# Editing a nanobody against ribosomal protein uS17

The starting design is a nanobody that sits against strands and neighbouring loops of uS17, a protein of the bacterial small ribosomal subunit.

Target sequence: MSETTVERGTRKVRKGTVVSKSGDKSITVRVERRLLHPIYGKVVKTSKKFHAHDEANVAKVGDTVTIMETRPLSKTKRWRLVSVEEK

Starting nanobody: QVQLQESGGGLVQAGGSLRLSCAASGSTSHILNWGWYRQAPGKEREQVAGITADGDINYADSVKGRFTISRDNDTVYLQMNSLKPEDTAVYYCAASHNYLDRYTGRMNYWGQGTQVTVSS

Folding the sequences together gives this model.
């Protein structure tokens, strides 16, 4: 994930891979992040899962997608699908 | 790849109607955004109408109340009523994999265009 600070009015954007779907227009997106280990100085990959809304049900497991921060749609769903990368 | 094919253009008298169609073929499952654009001679291309996969619709102010966009699966329509000579242009269908492209006009795919000519 880029650490780029974005100016006023910009909602956060994440790019990742769809790892699961539910029947309520929900997708789970895994976003990888590369960090430099503070002690050992080597690159460490971590990941985080985001729950996103896919109103049109267009994303499939395995797709690379971009999600954007939105108003909460449920307890855990604060993101929505913005784009699907063409393979 | 997605291919877009417009049809329905032609010559019509002012006050008349035309219905444009845009058939999308190929890898269409990830299209999130469709639009109709037009370009008159000597002018920049402008968005006329847009529709998203989640059903959001927008129109240019110059066509509101006269034009209606709709979508049936991979076919998008533009119903143009009460046509005026200033509506004369080449009309393009466009599609994108990104909801935000409707704000920039940087659509992924474009049709060849269909001529609409409105005579007085």
């Amino acid at each position: 994930m880029s650490e780029t600070t974005v100016e006023r009015g910009t909602r956060k954007v994440r790019k990742g891979t769809v790892v699961s779907k539910s029947g309520d227009k929900s997708i789970t997106v895994r976003v990888e992040r590369r960090l430099l280990h503070p002690i050992y100085g080597k690159v460490v990959k971590t990941s985080k899962k985001f729950h996103a809304h896919d109103e049109a049900n267009v994303a499939k497991v395995g797709d690379t997608v971009t999600i954007m921060e939105t108003r909460p749609l449920s307890k855990t769903k604060r993101w929505r699908l913005v784009s699907v990368e063409e393979k | 790849q997605v291919q877009l094919q417009e049809s329905g253009g032609g010559l019509v008298q002012a006050g008349g109607s035309l219905r444009l169609s845009c058939a999308a073929s190929g890898s269409t499952s990830h299209i999130l955004n469709w639009g109709w654009y037009r370009q008159a001679p000597g002018k920049e291309r402008e968005q006329v109408a847009g529709i998203t996969a989640d059903g959001d619709i927008n129109y240019a102010d110059s066509v509101k109340g006269r034009f209606t966009i709709s979508r049936d699966n991979d076919t998008v329509y533009l119903q143009m009523n009460s046509l005026k000579p200033e509506d004369t242009a080449v009309y393009y269908c466009a599609a994108s994999h990104n909801y935000l492209d409707r704000y920039t006009g940087r659509m992924n795919y474009w049709g060849q265009g269909t001529q609409v000519t409105v005579s007085s």

Residues are numbered sequentially along each chain, not by an antibody scheme. In the binder's CDR3 loop, His97 and Tyr99 form backbone-to-backbone hydrogen bonds with target Val84 and Val82, respectively, while Asn98 rests on target Ser83 and Leu100 on target Val82. In CDR1, His30 hydrogen-bonds to target Asp63, and Leu32 lies against target Val58 and Ser83. In CDR2, Asp54 meets target Glu55.

All structures and binding effects here are computed, not measured.

## Round 1: L32S

Problem: What happens when binder Leu32, in CDR1, becomes serine?

Solution: L32S is expected to reduce affinity. Leucine covers target Val58 and Ser83, whereas the variant cannot be placed reliably. A small polar side chain probably cannot replace that nonpolar contact. The starting design remains the current lead.

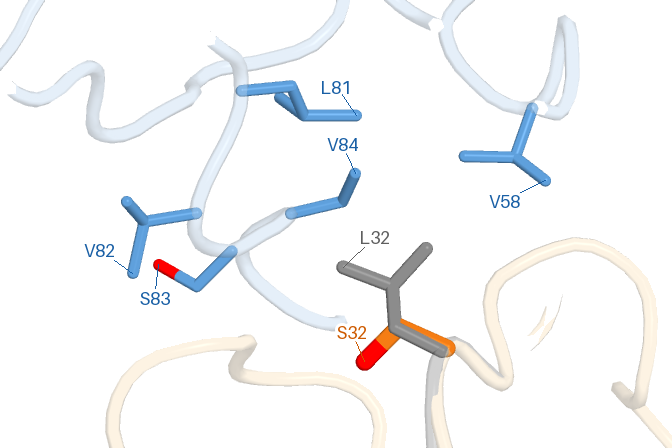
L32S laid onto the earlier pose near target Val58 and Ser83, with the old side chain gray, the new one orange and target residues blue. In every panel, a dashed line is a polar contact in that particular model; the text counts only contacts that most of the models share.

## Round 2: D54H

Problem: How does histidine fare in place of Asp54 in CDR2?

Solution: With D54H, predicted affinity decreases, and the edit is dropped. Aspartate lies against target Glu55, so removing its negative charge might seem helpful. However, the variant's position is uncertain, and the contacts do not explain the loss.

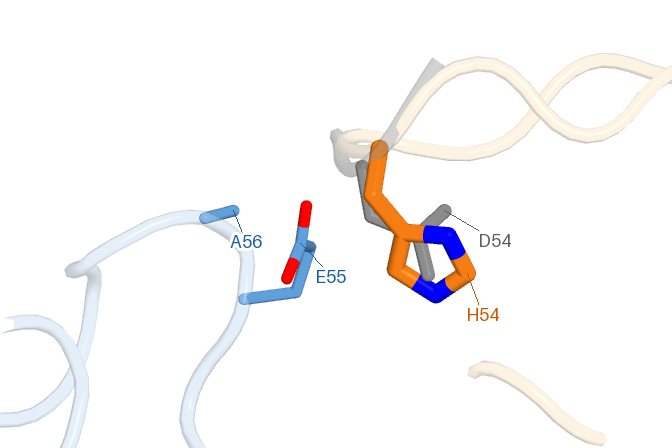
D54H beside target Glu55 and Ala56.

## Round 3: Y99R

Problem: What does arginine do in place of Tyr99 in CDR3?

Solution: The modelled interface deteriorates with Y99R. Tyrosine rests against target Leu81 and Val82, while the arginine variant has no dependable placement. These hydrophobic neighbours plausibly suit an aromatic ring better than a charged group. Tyrosine stays.

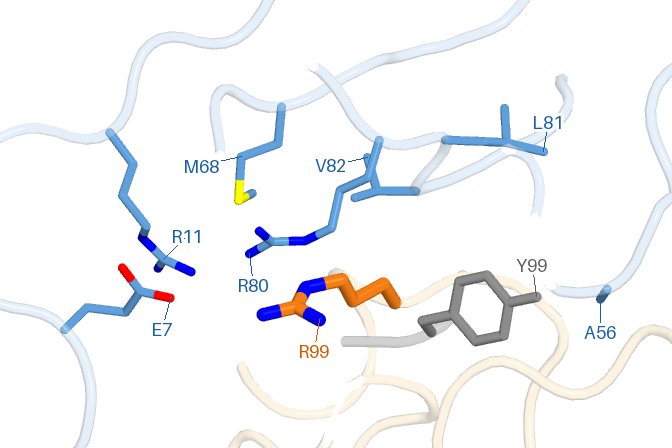
Y99R with nearby target residues, including Arg80, Leu81 and Val82.

## Round 4: H97R

Problem: What does arginine do in place of His97 in the same loop?

Solution: H97R is expected to enhance affinity. Arginine keeps histidine's backbone pairing with target Val84 and its contact with target Glu86. It adds a further hydrogen bond to the Val84 backbone and a salt bridge to Glu86. Its reach and positive charge likely suit this acidic stretch of the target, and the variant becomes the current lead.

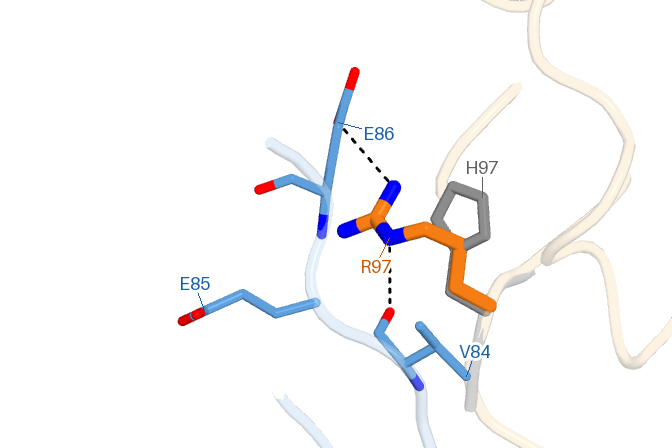
H97R alongside target Val84, Glu85 and Glu86.

## Round 5: Y99H

Problem: How does a different ring, histidine, compare with binder Tyr99?

Solution: Predicted affinity decreases sharply with Y99H, so the current lead is unchanged. No trustworthy bound arrangement emerges. Histidine is smaller and more polar than tyrosine, and may cover target Leu81 and Val82 too poorly despite being aromatic.

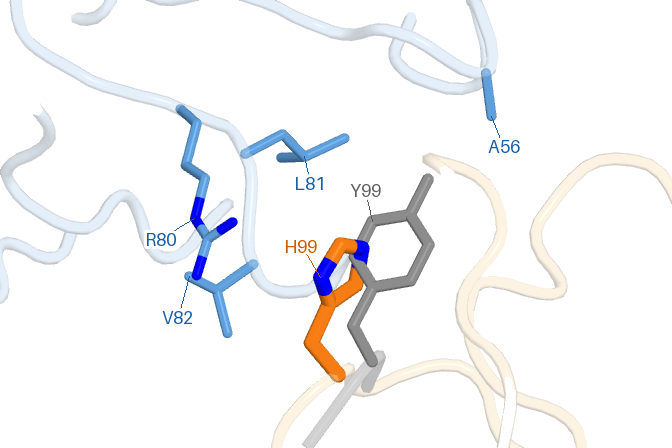
Y99H near target Leu81 and Val82.

## Round 6: H30Q+R97Y+Y109H

Problem: What follows when the binder takes glutamine at 30, tyrosine at 97 and histidine at 109?

Solution: H30Q+R97Y+Y109H is expected to reduce affinity and is set aside. In the current lead, His30 hydrogen-bonds to target Asp63, while binder Arg97 and Tyr109 engage target Glu86 through a salt bridge and a hydrogen bond. The new contacts are uncertain. Disturbing the partners of these acidic residues is a plausible cause, but no single edit can be blamed.

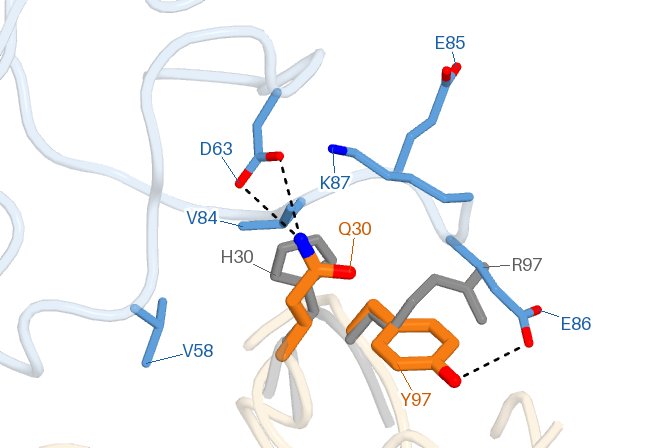
R97Y and H30Q with target residues including Asp63, Val84 and Glu86.

## Round 7: N98L

Problem: What is the effect of swapping binder Asn98 for leucine?

Solution: The modelled interface deteriorates badly with N98L, which is discarded. Asparagine sits against target Ser83, and the variant finds no convincing fit. Leucine is similar in size but its side chain cannot hydrogen-bond, which may matter beside a serine and the polar backbone of a strand.

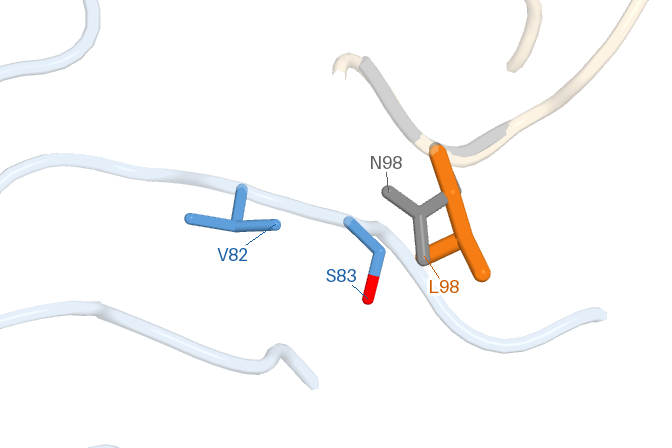
N98L laid onto the earlier pose beside target Val82 and Ser83.

## Round 8: Y99D

Problem: How does the design respond to aspartate at binder position 99?

Solution: Y99D is expected to reduce affinity greatly, and tyrosine is retained. The variant's binding geometry is unresolved. A short, charged side chain that prefers water is probably a poor substitute for a ring lying on target Leu81 and Val82.

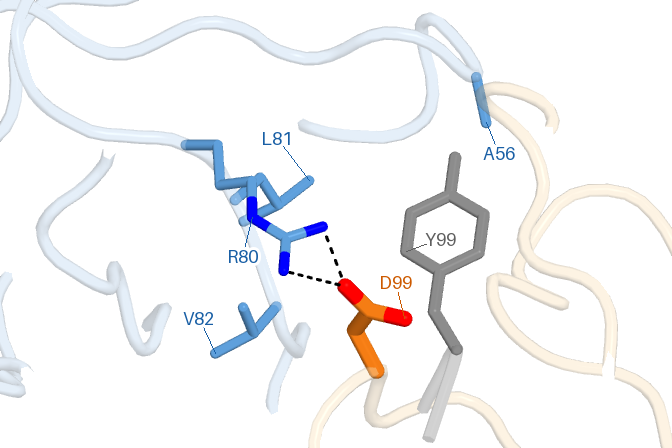
Y99D near target Arg80, Leu81 and Val82.

## Round 9: N98S

Problem: What is the effect of swapping binder Asn98 for serine?

Solution: Predicted affinity increases with N98S. Serine preserves the contact with target Ser83 and adds a hydrogen bond to the backbone of target Val82. Its short side chain seems to put a hydroxyl at a useful distance from the strand. The current lead now carries H97R+N98S.

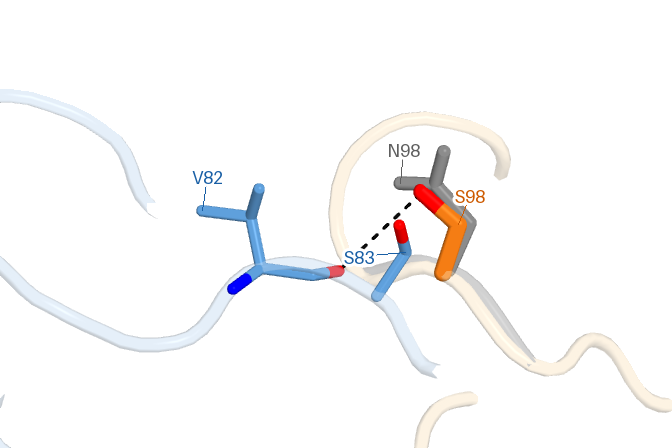
N98S beside target Val82 and Ser83.

## Round 10: R106K

Problem: What comes of exchanging Arg106 in CDR3 for lysine?

Solution: R106K leaves predicted affinity about the same. Neither residue makes lasting contact with the target, and both are positive, which fits the neutral result. The edit is not carried forward.

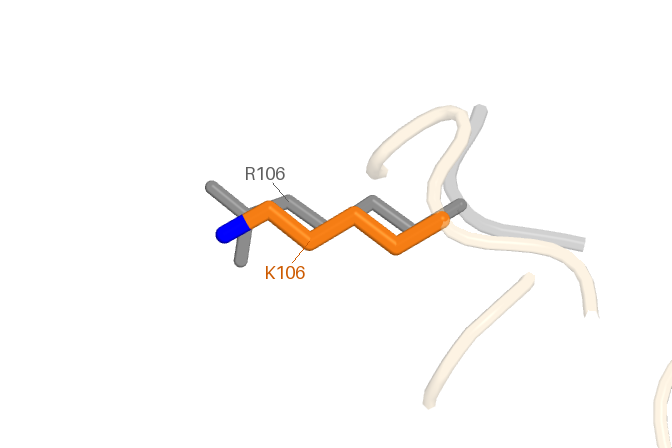
R106K, with no target residue close enough to be drawn.

## Round 11: Y99E

Problem: How does glutamate perform in place of binder Tyr99?

Solution: With Y99E, the modelled interface deteriorates severely, and the current lead stands. The nanobody can no longer be positioned with confidence. Glutamate reaches farther than aspartate, but its carboxylate presumably suits target Leu81 and Val82 no better.

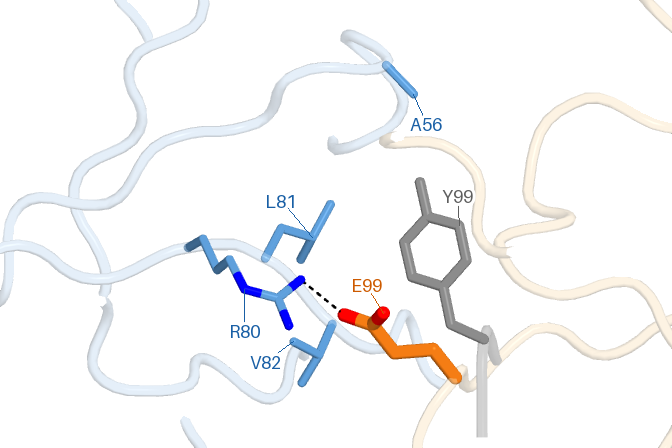
Y99E near target Arg80, Leu81 and Val82.

## Round 12: A53I+R97H+Y109K

Problem: What happens with isoleucine at 53 in CDR2, plus histidine at 97 and lysine at 109 in CDR3?

Solution: Predicted affinity decreases steeply with A53I+R97H+Y109K. Binder Ile53 settles against target Ala56, which alanine only grazes. Binder His97 keeps the backbone pairing with target Val84 but lacks the salt bridge to target Glu86, and binder Lys109 loses tyrosine's now marginal contact with that glutamate. Round 4 suggests the missing salt bridge contributes, though the edits are not separated here. None is kept.

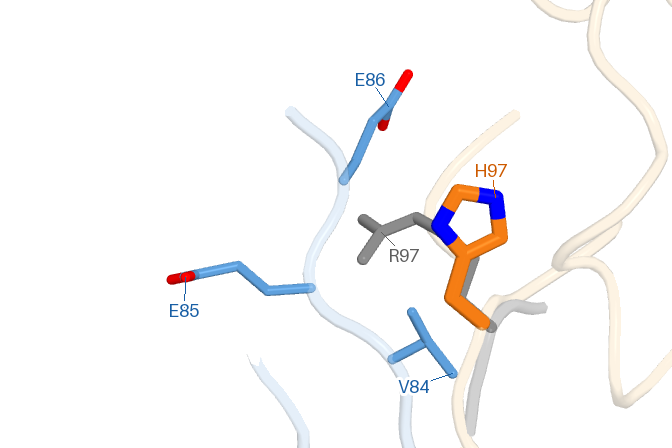
R97H alongside target Val84, Glu85 and Glu86.

## Round 13: L32E+A53G+Y109W

Problem: How does the binder fare with glutamate at 32, glycine at 53 and tryptophan at 109?

Solution: L32E+A53G+Y109W is expected to reduce affinity substantially and is dropped. The new contacts cannot be read reliably. In the current lead, Ala53 and Tyr109 only brush the target, whereas Leu32 lies against target Val58 and Ser83. Putting a charge there is a reasonable suspect, consistent with round 1, but the other edits may contribute.

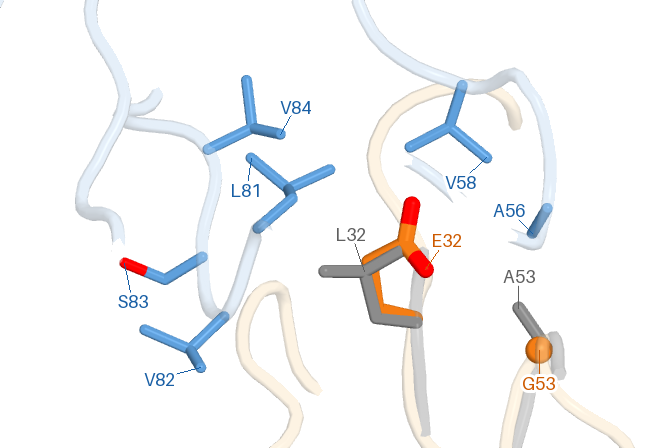
L32E and A53G laid onto the earlier pose near target Ala56, Val58 and Ser83.

## Round 14: H30S+D54T+R97H

Problem: What results from serine at 30, threonine at 54 and histidine at 97, an edit in each CDR?

Solution: The modelled interface deteriorates with H30S+D54T+R97H. Binder Ser30 still touches target Val84 but loses the hydrogen bond to target Asp63, and binder His97 gives up the salt bridge to target Glu86. Binder Thr54 contacts target Ala56 as well as Glu55. The lost polar interactions appear to outweigh that extra packing, and the current lead holds.

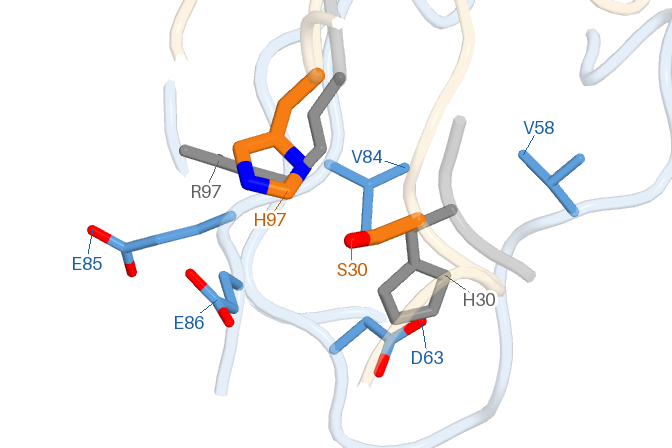
R97H and H30S with target Asp63, Val84 and Glu86.

## Round 15: Y99K

Problem: How does lysine compare with binder Tyr99?

Solution: Predicted affinity decreases with Y99K, so tyrosine stays. Lysine maintains the backbone pairing and packing with target Val82. It also hydrogen-bonds to the backbone of target Leu81, but loses tyrosine's packing against that residue. Lysine and arginine cost less here than histidine or the acids, perhaps because their long carbon chains partly replace the ring's nonpolar surface.

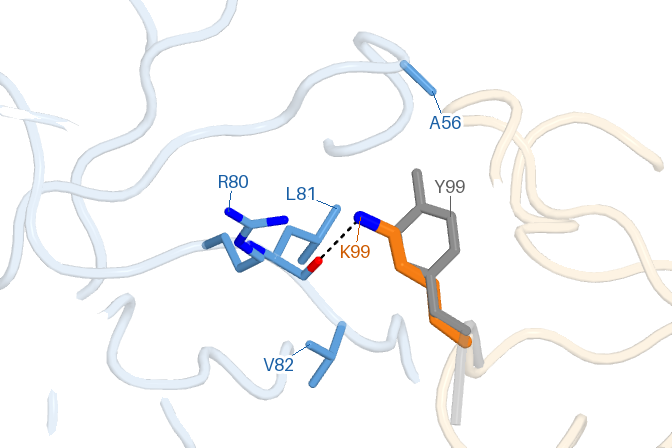
Y99K near target Leu81 and Val82.

## Round 16: S29R+H30K+N33Y

Problem: What results from arginine at 29, lysine at 30 and tyrosine at 33, all in CDR1?

Solution: S29R+H30K+N33Y is expected to enhance affinity greatly, and all three edits join the current lead. Where binder Ser29 only skims target Val58, arginine hydrogen-bonds to that residue's backbone and forms a salt bridge with target Asp63. It also lies against target Lys60, bringing like charges close together.

Binder Lys30 replaces histidine's hydrogen bond to target Asp63 with a salt bridge, stays against target Val84, and hydrogen-bonds to the backbones of target Glu85 and Glu86. Neither asparagine nor tyrosine at binder position 33 makes a persistent target contact. Positive charge around Asp63 and the new backbone bonds likely drive the gain, though no edit is tested alone.

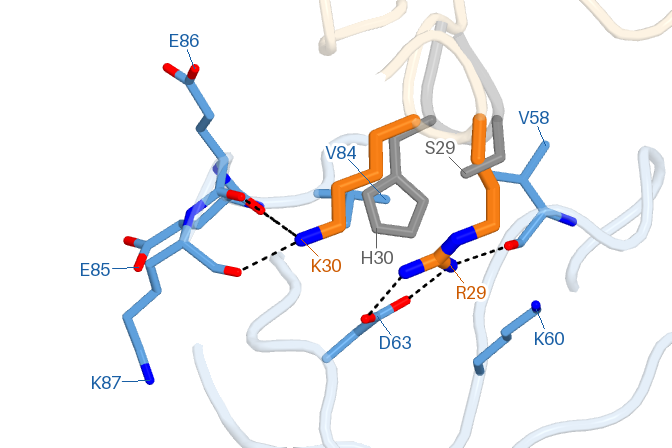
H30K and S29R among target Val58, Lys60, Asp63, Val84, Glu85 and Glu86.

## Round 17: D54S

Problem: How does serine fare in place of Asp54 in CDR2?

Solution: Predicted affinity is essentially unchanged by D54S, which is not adopted. Serine rests against target Glu55 just as aspartate does, suggesting that this contact does not depend on the binder's negative charge.

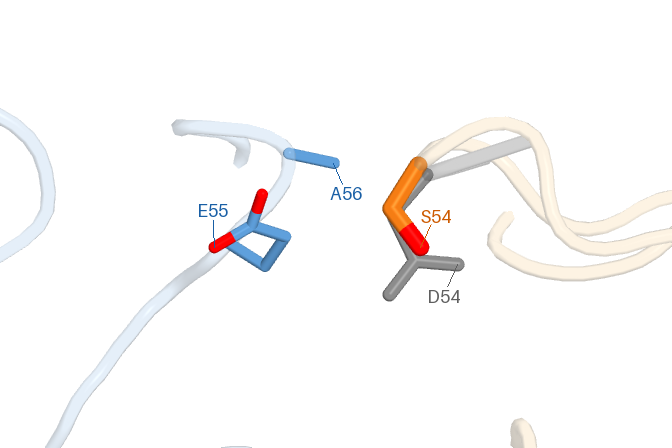
D54S beside target Glu55 and Ala56.

## The final design: S29R+H30K+N33Y+H97R+N98S

The best design overall is the lead from round 16. Its predicted affinity is far above that of the start, and its interface is modelled with confidence.

Final nanobody: QVQLQESGGGLVQAGGSLRLSCAASGSTRKILYWGWYRQAPGKEREQVAGITADGDINYADSVKGRFTISRDNDTVYLQMNSLKPEDTAVYYCAASRSYLDRYTGRMNYWGQGTQVTVSS

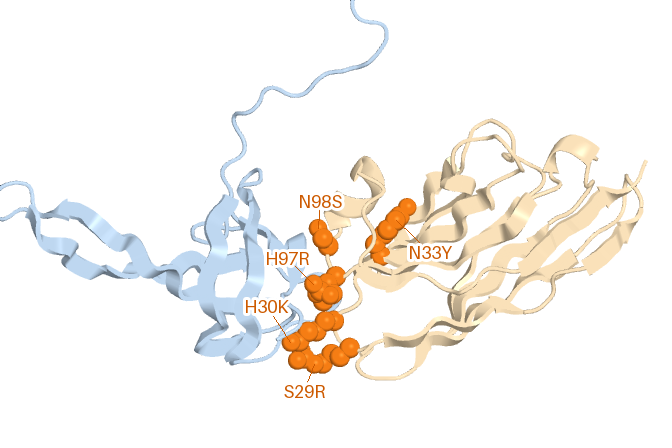
The whole final complex, with the target pale blue, the binder pale orange and side chains that differ from the start as orange spheres.

## What uS17 wants from a binder

The predictions favor a CDR3 that pairs its backbone with the target strand at Val82 and Val84. Along that stretch of the binder, they prefer arginine at 97 to reach target Glu86, a small hydrogen-bonding serine at 98, and tyrosine at 99 to cover target Leu81 and Val82. Binder Leu100 adds hydrophobic contact with target Met68 and Val82, though no alternative is tested.

In CDR1, they favor leucine at 32 against target Val58 and Ser83, and long, positive side chains at 29 and 30 around target Asp63, a pair tested only together with binder Tyr33. Binder position 54 accepts aspartate or serine, and 106 accepts arginine or lysine.

The binder edits to avoid, according to the predictions, are histidine or a charged residue at 99, leucine at 98, histidine at 54, a polar replacement at 32, and those that take partners away from target Asp63 or Glu86.